# Side-chain choices in a nanobody against arsenate reductase

The nanobody covered a largely helical surface of arsenate reductase, where two helices and their neighboring loops presented leucines, an alanine and a tyrosine among several glutamates. A glycine at the end of one helix left the target's backbone within reach.

Target sequence: MVVIHHNPDCGTSRNVLNIIKAAGYTPTVIEYLKEGWTKAQLLALFAATNLTPKTALRVSKSPAQELGLLSEDVTEETILEAMLEYPILVNRPIVCSEKGVKLCRPSETVLDLLEKWPEDEFYKEDGERVITTA

Starting nanobody (VHH) sequence: EVQVVESGGGLVQPGGSLRLSCAASGFPPTYSAAYMAWYRQAPGNQHERVAIIYFVGITKYPDSVKGRFTISRDNAKNTGYLQMNSLKSEDTAVYYCARRLTSRNTPESYEYWGQGTQVTVSS

Structure prediction before any mutation:
């Protein structure tokens, strides 16, 4: 079973989803920008990925700076509470499998979570080749 | 349409106090305030930010007003405030409220300013 916390507007997230499908999985796709996060969900994901709210924070193309989240004064709890209100603040994609949980940036790191890999060469949307064969 | 309106300016003597208000309306449903800030401008000068309150509640002030000015908000009224104490003649300026609105779901954000309210500190 593979779960992806997916942002369809993000190229990395789309590449990861396509690698999972090419490997023969039917993943559970969670569009977190539509569904939002719960505190329990984020705490579990951060524990499993060995991330903190600060290291999981999406800085680029997000409201992190405008919300005050880049200040030295901000606590991890404050960042976490902001992620509940602004789902875009959580970096993506976070993928779960029986092998573990990982923030898959770059996209090919998702291969570490898969028991089986795509049989053929995989190409990212920009044409970059991902080596998926021995 | 987003509107930002300041009020509460006026004439006050040195050492006095004044409370400015910043009312806002017309926020699109998928946007919320990322921060509110107060700026001031005296003739011949650039805008100086004198207070900011972020969504997360963190506030910041420049040394020129720290300890004398306090920014706050009432989310139920969609209104922010600037409490100005121990006023000095150097605080004489037009005071502007600025509101940064940001999307919950996209990187889009916009900054809206009021028309300003005059504060004059004079004997």
């Amino acid at each position: 079973m593979v779960v992806i916390h997916h942002n369809p507007d993000c190229g990395t997230s789309r590449n990861v989803l396509n690698i999972i499908k090419a490997a023969g999985y039917t993943p559970t796709v969670i569009e977190y920008l539509k569904e939002g996060w719960t505190k329990a969900q984020l705490l579990a994901l951060f524990a499993a990925t060995n991330l903190t709210p600060k290291t999981a924070l999406r800085v680029s193309k997000s409201p992190a700076q405008e919300l005050g989240l880049l200040s030295e004064d901000v606590t991890e709890e404050t960042i976490l509470e902001a992620m509940l209100e602004y789902p875009i603040l959580v970096n993506r994609p976070i993928v779960c499998s029986e092998k573990g949980v990982k923030l898959c940036r770059p996209s090919e790191t998702v291969l570490d979570l898969l028991e089986k890999w795509p049989e053929d060469e995989f190409y990212k949307e920009d044409g970059e080749r991902v080596i998926t064969t021995a | 349409e987003v509107q930002v309106v300041e009020s509460g300016g006026g004439l006050v003597q040195p050492g006095g106090s004044l409370r400015l208000s910043c009312a806002a309306s017309g926020f699109p449903p998928t946007y919320s305030a990322a921060y509110m800030a107060w700026y001031r401008q005296a003739p011949g000068n650039q805008h100086e930010r004198v207070a900011i309150i972020y969504f997360v509640g963190i506030t910041k002030y420049p040394d020129s007003v720290k300890g004398r000015f306090t920014i706050s908000r009432d989310n139920a009224k969609n209104t922010g405030y600037l409490q100005m104490n121990s006023l000095k003649s150097e605080d004489t300026a037009v005071y502007y409220c600025a509101r940064r609105l940001t999307s919950r779901n996209t990187p889009e954000s916009y900054e809206y300013w009021g028309q300003g309210t005059q504060v004059t500190v004079s004997s």

Numbering runs sequentially along each chain and follows no antibody scheme. All structures and effects described here were predicted by computation, and none was checked in an experiment.

In the starting design, the binder's CDR2 placed Y54 against target E66, L67 and G68, and F55 against target L67, A82, E85 and Y86, with binder V56 and I58 alongside. CDR1 met target E66, L67 and Y86. CDR3 reached target K61, P63 and Y86, and its R100 formed a salt bridge with target E66. Each trial was built on and compared with the best design so far, called the reference.

## Trial 1: F55R+V56L

The predicted effect of F55R+V56L was strongly negative. In the reference, these CDR2 residues covered a patch including target L67, L69, T78 and A82. The variant could not be placed reliably on the target. Arginine plausibly suited this mostly nonpolar patch poorly, but the two mutations were not separated.

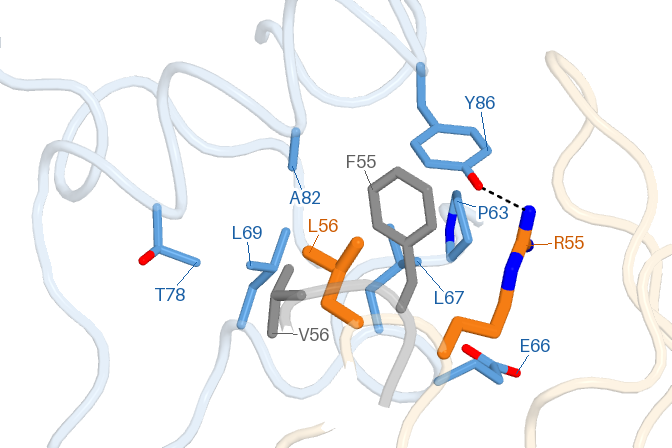
F55R+V56L near target L67, L69, T78 and A82, with old side chains in gray, new ones in orange and target residues in blue. These views use one predicted model apiece and draw its polar contacts as dashes; the discussion ignores those that don't recur across predictions.

## Trial 2: K60L+S109R

K60L+S109R was computed to be unfavorable. K60 in CDR2 had only grazed target S71, as S109 in CDR3 had target E66. No dependable binding arrangement emerged for the variant, and such faint original contacts did not explain the loss.

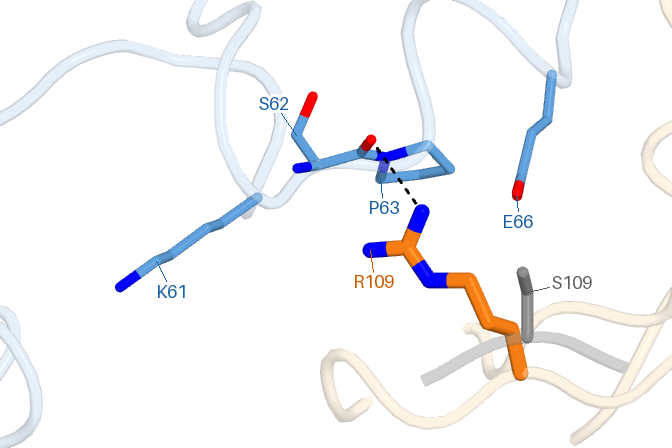
S109R beside target K61, S62, P63 and E66.

## Trial 3: Y54N

Y54N had a strongly negative predicted effect. The tyrosine had rested on target E66, L67 and G68, whereas the asparagine variant's position on the target was uncertain. A short amide probably could not replace a broad ring lying over this helix end.

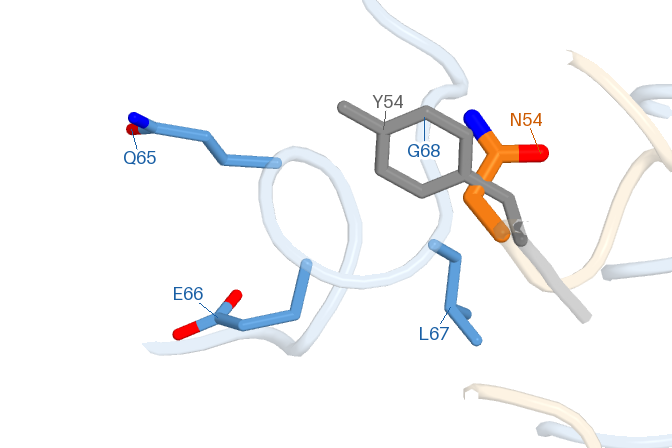
Y54N with target Q65, E66, L67 and G68.

## Trial 4: F55W

F55W was computed to be favorable and entered the reference. Tryptophan kept the contacts with target L67, A82 and E85, though not Y86. Binder V56 gained a hydrogen bond between its backbone and that of target L67, and binder P107 reached target I88. The larger ring may have filled the patch better and settled CDR2 against the target.

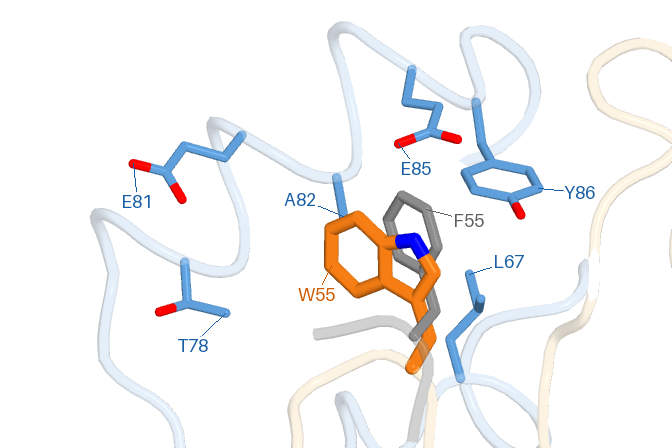
F55W among target L67, A82, E85 and Y86.

## Trial 5: N105S+T106A

The predicted effect of N105S+T106A in CDR3 was about neutral, so the reference stayed. N105 had brushed target L33, P87 and I88, while serine sat against target L33. Binder position 106 remained marginal to target I88. A new hydrogen bond from binder S109 to target E66 brought no evident net benefit.

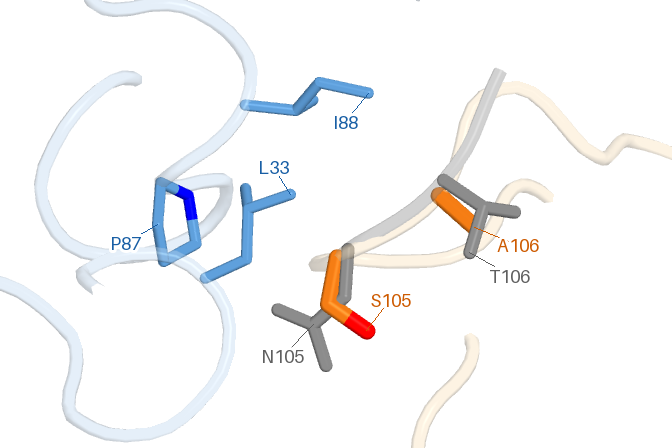
N105S+T106A near target L33, P87 and I88.

## Trial 6: Y54D

Y54D was computed to be highly unfavorable. Aspartate lost the ring's contact with target E66 and scarcely reached target L67 and G68. Binder A34 also came away from target E66 and L67, and gains elsewhere did not compensate. As with asparagine, losing the ring was a likely cause, perhaps compounded by a negative charge near the glutamate.

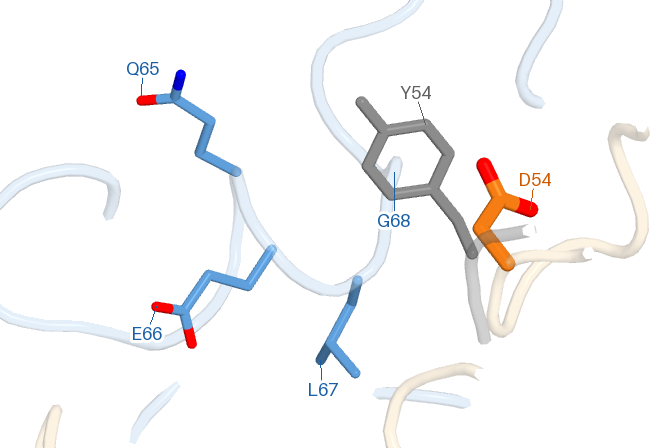
Y54D beside target Q65, E66, L67 and G68.

## Trial 7: Y54F+V56N

For Y54F+V56N, the predicted effect was negative. Phenylalanine still covered target L67 and G68 but lost target E66. Asparagine gave up valine's packing and backbone hydrogen bond, only skimming target T78. Binder W55 gained a hydrogen bond to the target L67 backbone, but the losses at either mutated position could have outweighed it.

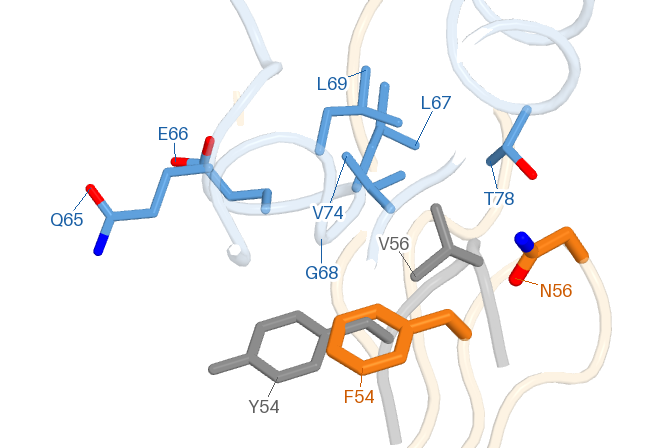
Y54F+V56N with target E66, L67, G68 and T78.

## Trial 8: A34V+W55Y

A34V+W55Y came out as unfavorable in the computation. In CDR1, valine met target E66 and L67 just as alanine had. Y55 retained tryptophan's partners, added target Y86 and hydrogen-bonded to target E85. The hydrogen bond to target Y86 passed from binder S32 to the binder A33 backbone. These contacts offered no clear reason for the decline.

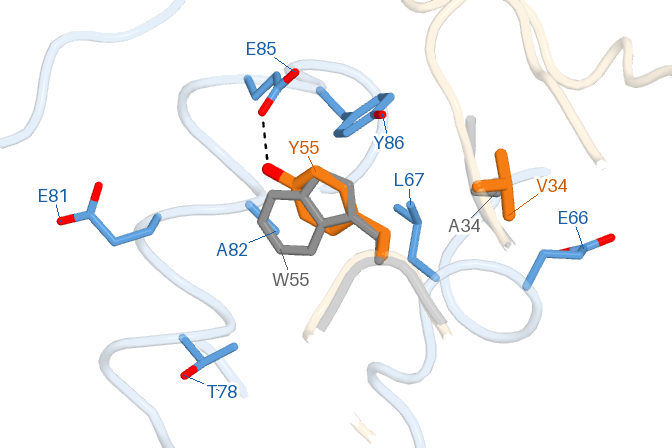
A34V+W55Y among target E66, L67, A82, E85 and Y86.

## Trial 9: S32A

S32A was computed to be essentially neutral and was not kept. Removing this CDR1 hydroxyl replaced a hydrogen bond to target Y86 with nonpolar contact against the same residue. The bond therefore seemed dispensable, at least when packing took its place.

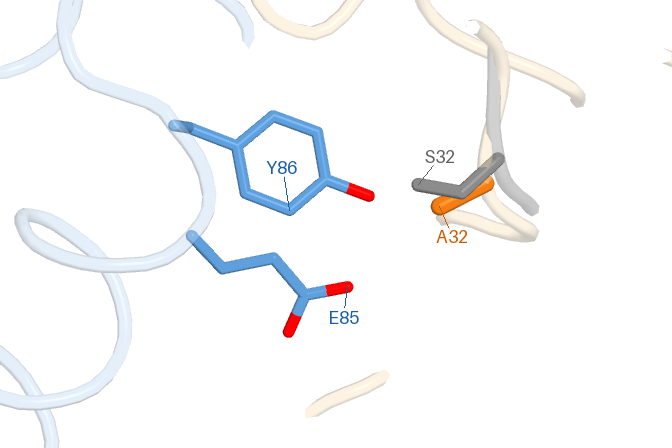
S32A next to target E85 and Y86.

## Trial 10: V56K+P107Y

V56K+P107Y had a negative predicted effect. Lysine formed a salt bridge with target E81 but lost valine's backbone bond to target L67 and its contacts with target G68 and L69. In CDR3, tyrosine exchanged target K61 for Y86 and P87 while keeping I88, and binder R104 left target E85 and Y86. Either loop could have contributed to the cost.

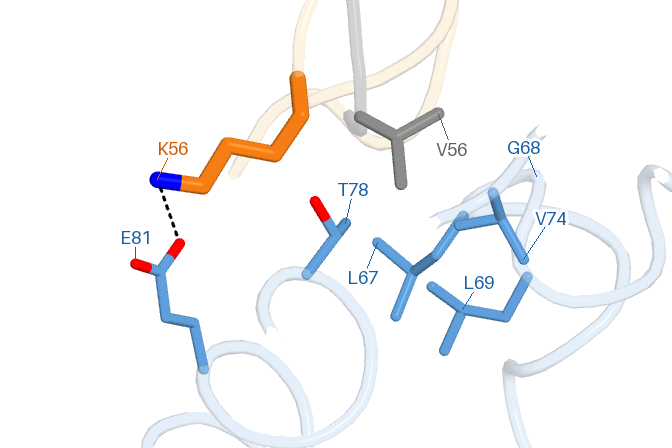
V56K near target L67, G68, L69, T78 and E81.

## Trial 11: V56K

On its own, V56K was also computed to be unfavorable. Lysine again reached target T78 and paired with target E81, at the expense of valine's contacts with target L67, G68 and L69. An exposed salt bridge competes with water, and this one was probably worth less than a close fit to the target backbone.

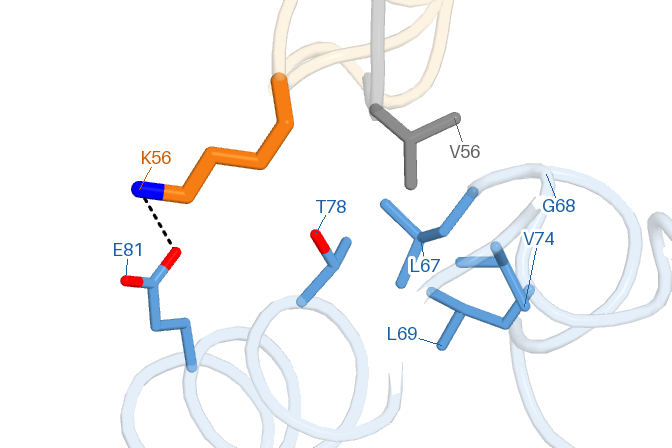
V56K with target L67, G68, T78 and E81.

## Trial 12: Y35N+V56S

The predicted effect of Y35N+V56S was positive, and both mutations joined the reference. In CDR1, asparagine replaced tyrosine's packing against target E66 with a hydrogen bond to that residue's backbone. Serine lost target L69 and T78, but preserved the backbone bond to target L67 and added hydrogen bonds to the backbone of target L67 and G68. Binder I58 also gained target S71 and D73.

Small polar groups appeared to suit this exposed main chain, although neither mutation could be credited alone.

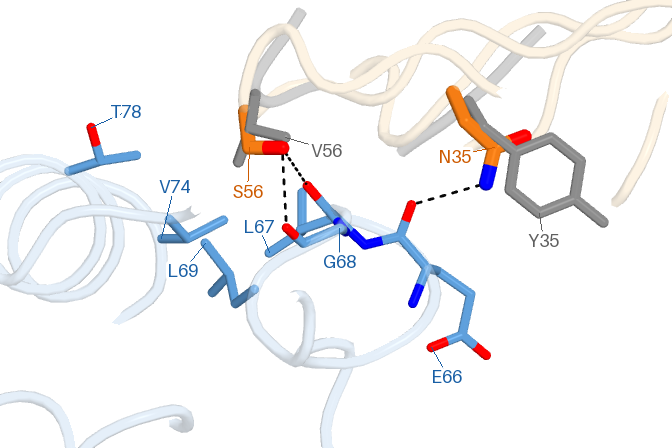
Y35N+V56S along target E66, L67, G68 and L69.

## Trial 13: T102V

T102V was computed to be favorable and was carried forward. This CDR3 residue kept its contacts with target P63 and Y86 and added target E66. Valine has nearly the shape of threonine, with a methyl replacing the hydroxyl, so it probably better matched the nonpolar proline and tyrosine rings.

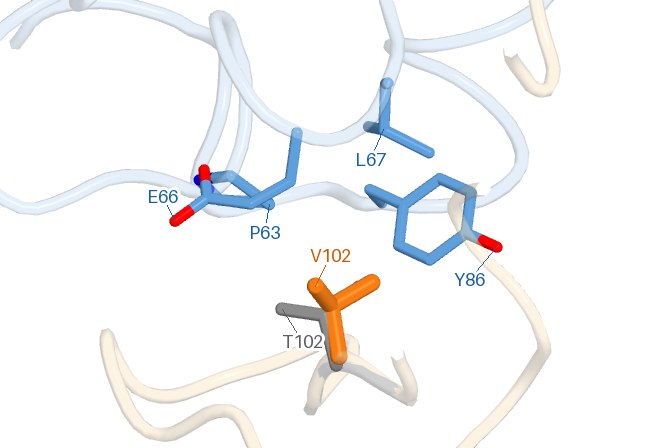
T102V among target P63, E66, L67 and Y86.

## Trial 14: I58L

I58L made little predicted difference, and isoleucine stayed. It had lain against target S71, D73 and V74, whereas leucine only grazed target G68 and S71. Close packing at this edge of CDR2 apparently mattered little.

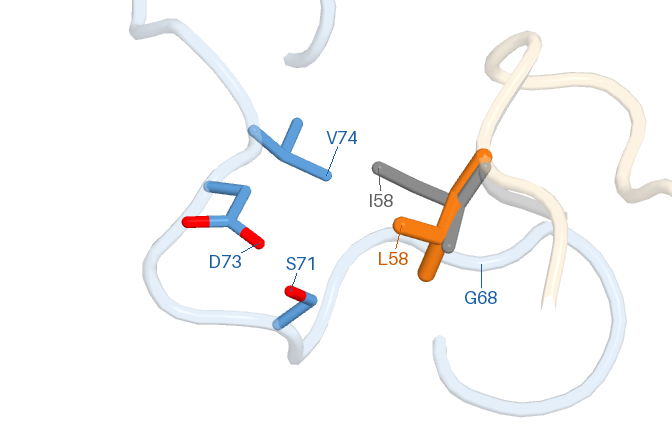
I58L beside target G68, S71, D73 and V74.

## Trial 15: N105F

The computed effect of N105F was roughly neutral, leaving the reference unchanged. Asparagine had been in faint contact with target L33, P87 and I88, and phenylalanine merely brushed the first and last of these. The added nonpolar surface seemingly lay too far out to help.

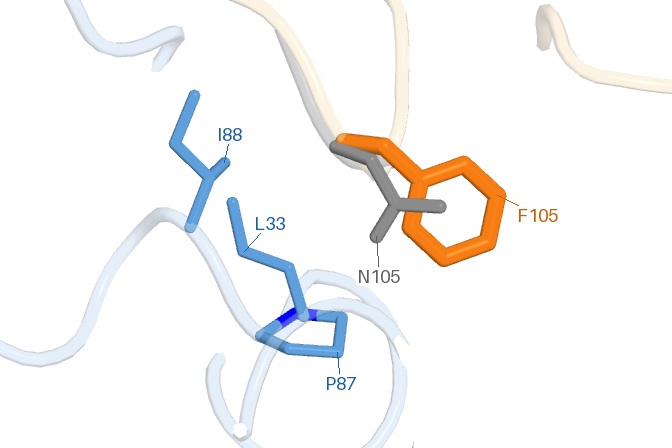
N105F near target L33, P87 and I88.

## Trial 16: S56D+S103F

S56D+S103F had a large negative predicted effect. Aspartate touched target T78 but lost all of serine's hydrogen bonds to target L67 and G68, and binder I58 left target S71 and V74. Position 103 in CDR3 was peripheral before and after. Aspartate normally cannot donate a side-chain hydrogen bond, making it the likelier cause, though it was not tested alone.

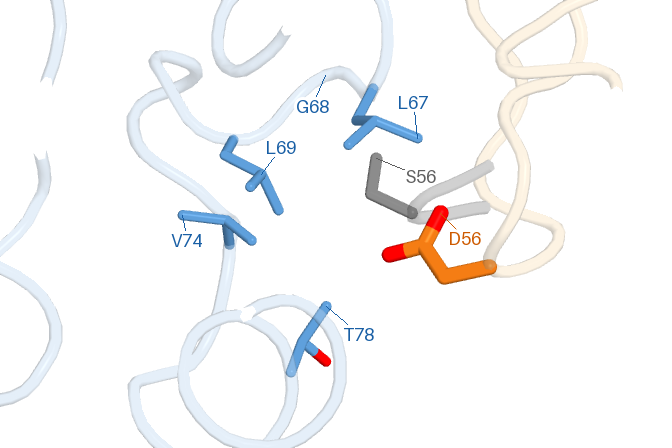
S56D with target L67, G68, V74 and T78.

## Trial 17: W55I

W55I was computed to be strongly unfavorable. In the current reference, tryptophan contacted target L67, E81, A82 and Y86 and hydrogen-bonded to target E85. Isoleucine hardly reached even target L67, and binder S56 lost its hydrogen bonds to the target backbone. This suggested that the ring both filled the patch and held its neighbor in place.

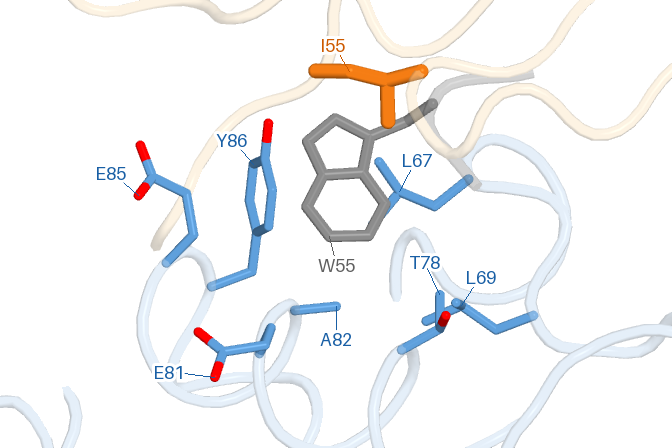
W55I among target L67, E81, A82, E85 and Y86.

## Trial 18: W55F+S56V

W55F+S56V, which restored two starting residues, had a negative predicted effect. Phenylalanine retained only target L67. Valine lay against target G68 and T78 without serine's hydrogen bonds, and binder I58 lost target S71 and V74. The result was consistent with tryptophan and serine seating CDR2 together.

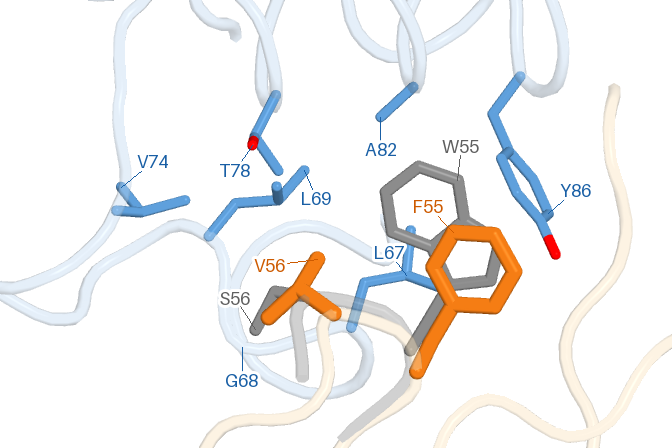
W55F+S56V near target L67, G68, T78, A82 and Y86.

## The final design and the target's preferences

The best design overall was the reference from trial 13, carrying Y35N+F55W+V56S+T102V. It was computed to be far more favorable than the start, and its interface was predicted with confidence.

Final sequence: EVQVVESGGGLVQPGGSLRLSCAASGFPPTYSAANMAWYRQAPGNQHERVAIIYWSGITKYPDSVKGRFTISRDNAKNTGYLQMNSLKSEDTAVYYCARRLVSRNTPESYEYWGQGTQVTVSS

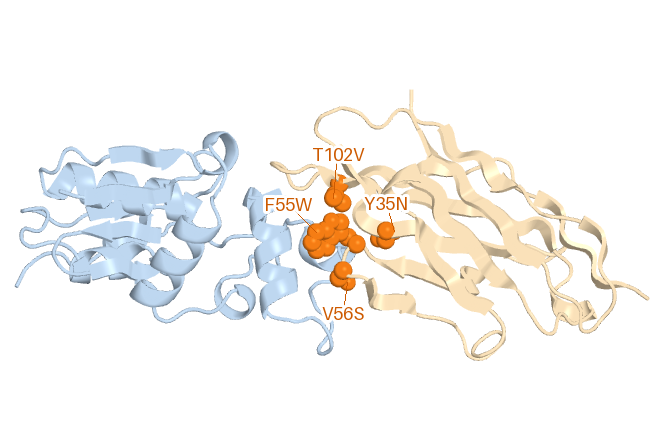
The whole final complex, with the target in pale blue, the binder in pale orange and side chains that differ from the start as orange spheres.

The predictions favored an interface carried by binder positions 54 to 56. Position 54 did best with tyrosine over target E66, L67 and G68. Position 55 called for a large aromatic, preferably tryptophan, between target L67 and A82. Serine at binder position 56, introduced together with asparagine at 35, supplied hydrogen bonds to the target backbone, while nonpolar valine at binder position 102 suited target P63 and Y86. Binder positions 32, 58, 105 and 106 tolerated the mutations tried without benefiting.

On the binder, the predictions disfavored short polar residues at 54, isoleucine at 55 and lysine at 56, despite its salt bridge. Arginine at 55 and leucine, asparagine or aspartate at 56 also appeared in poorer variants, though only alongside other mutations. Overall, predicted binding benefited more from aromatic coverage and close pairing with the target backbone than from positive charges placed near the glutamates.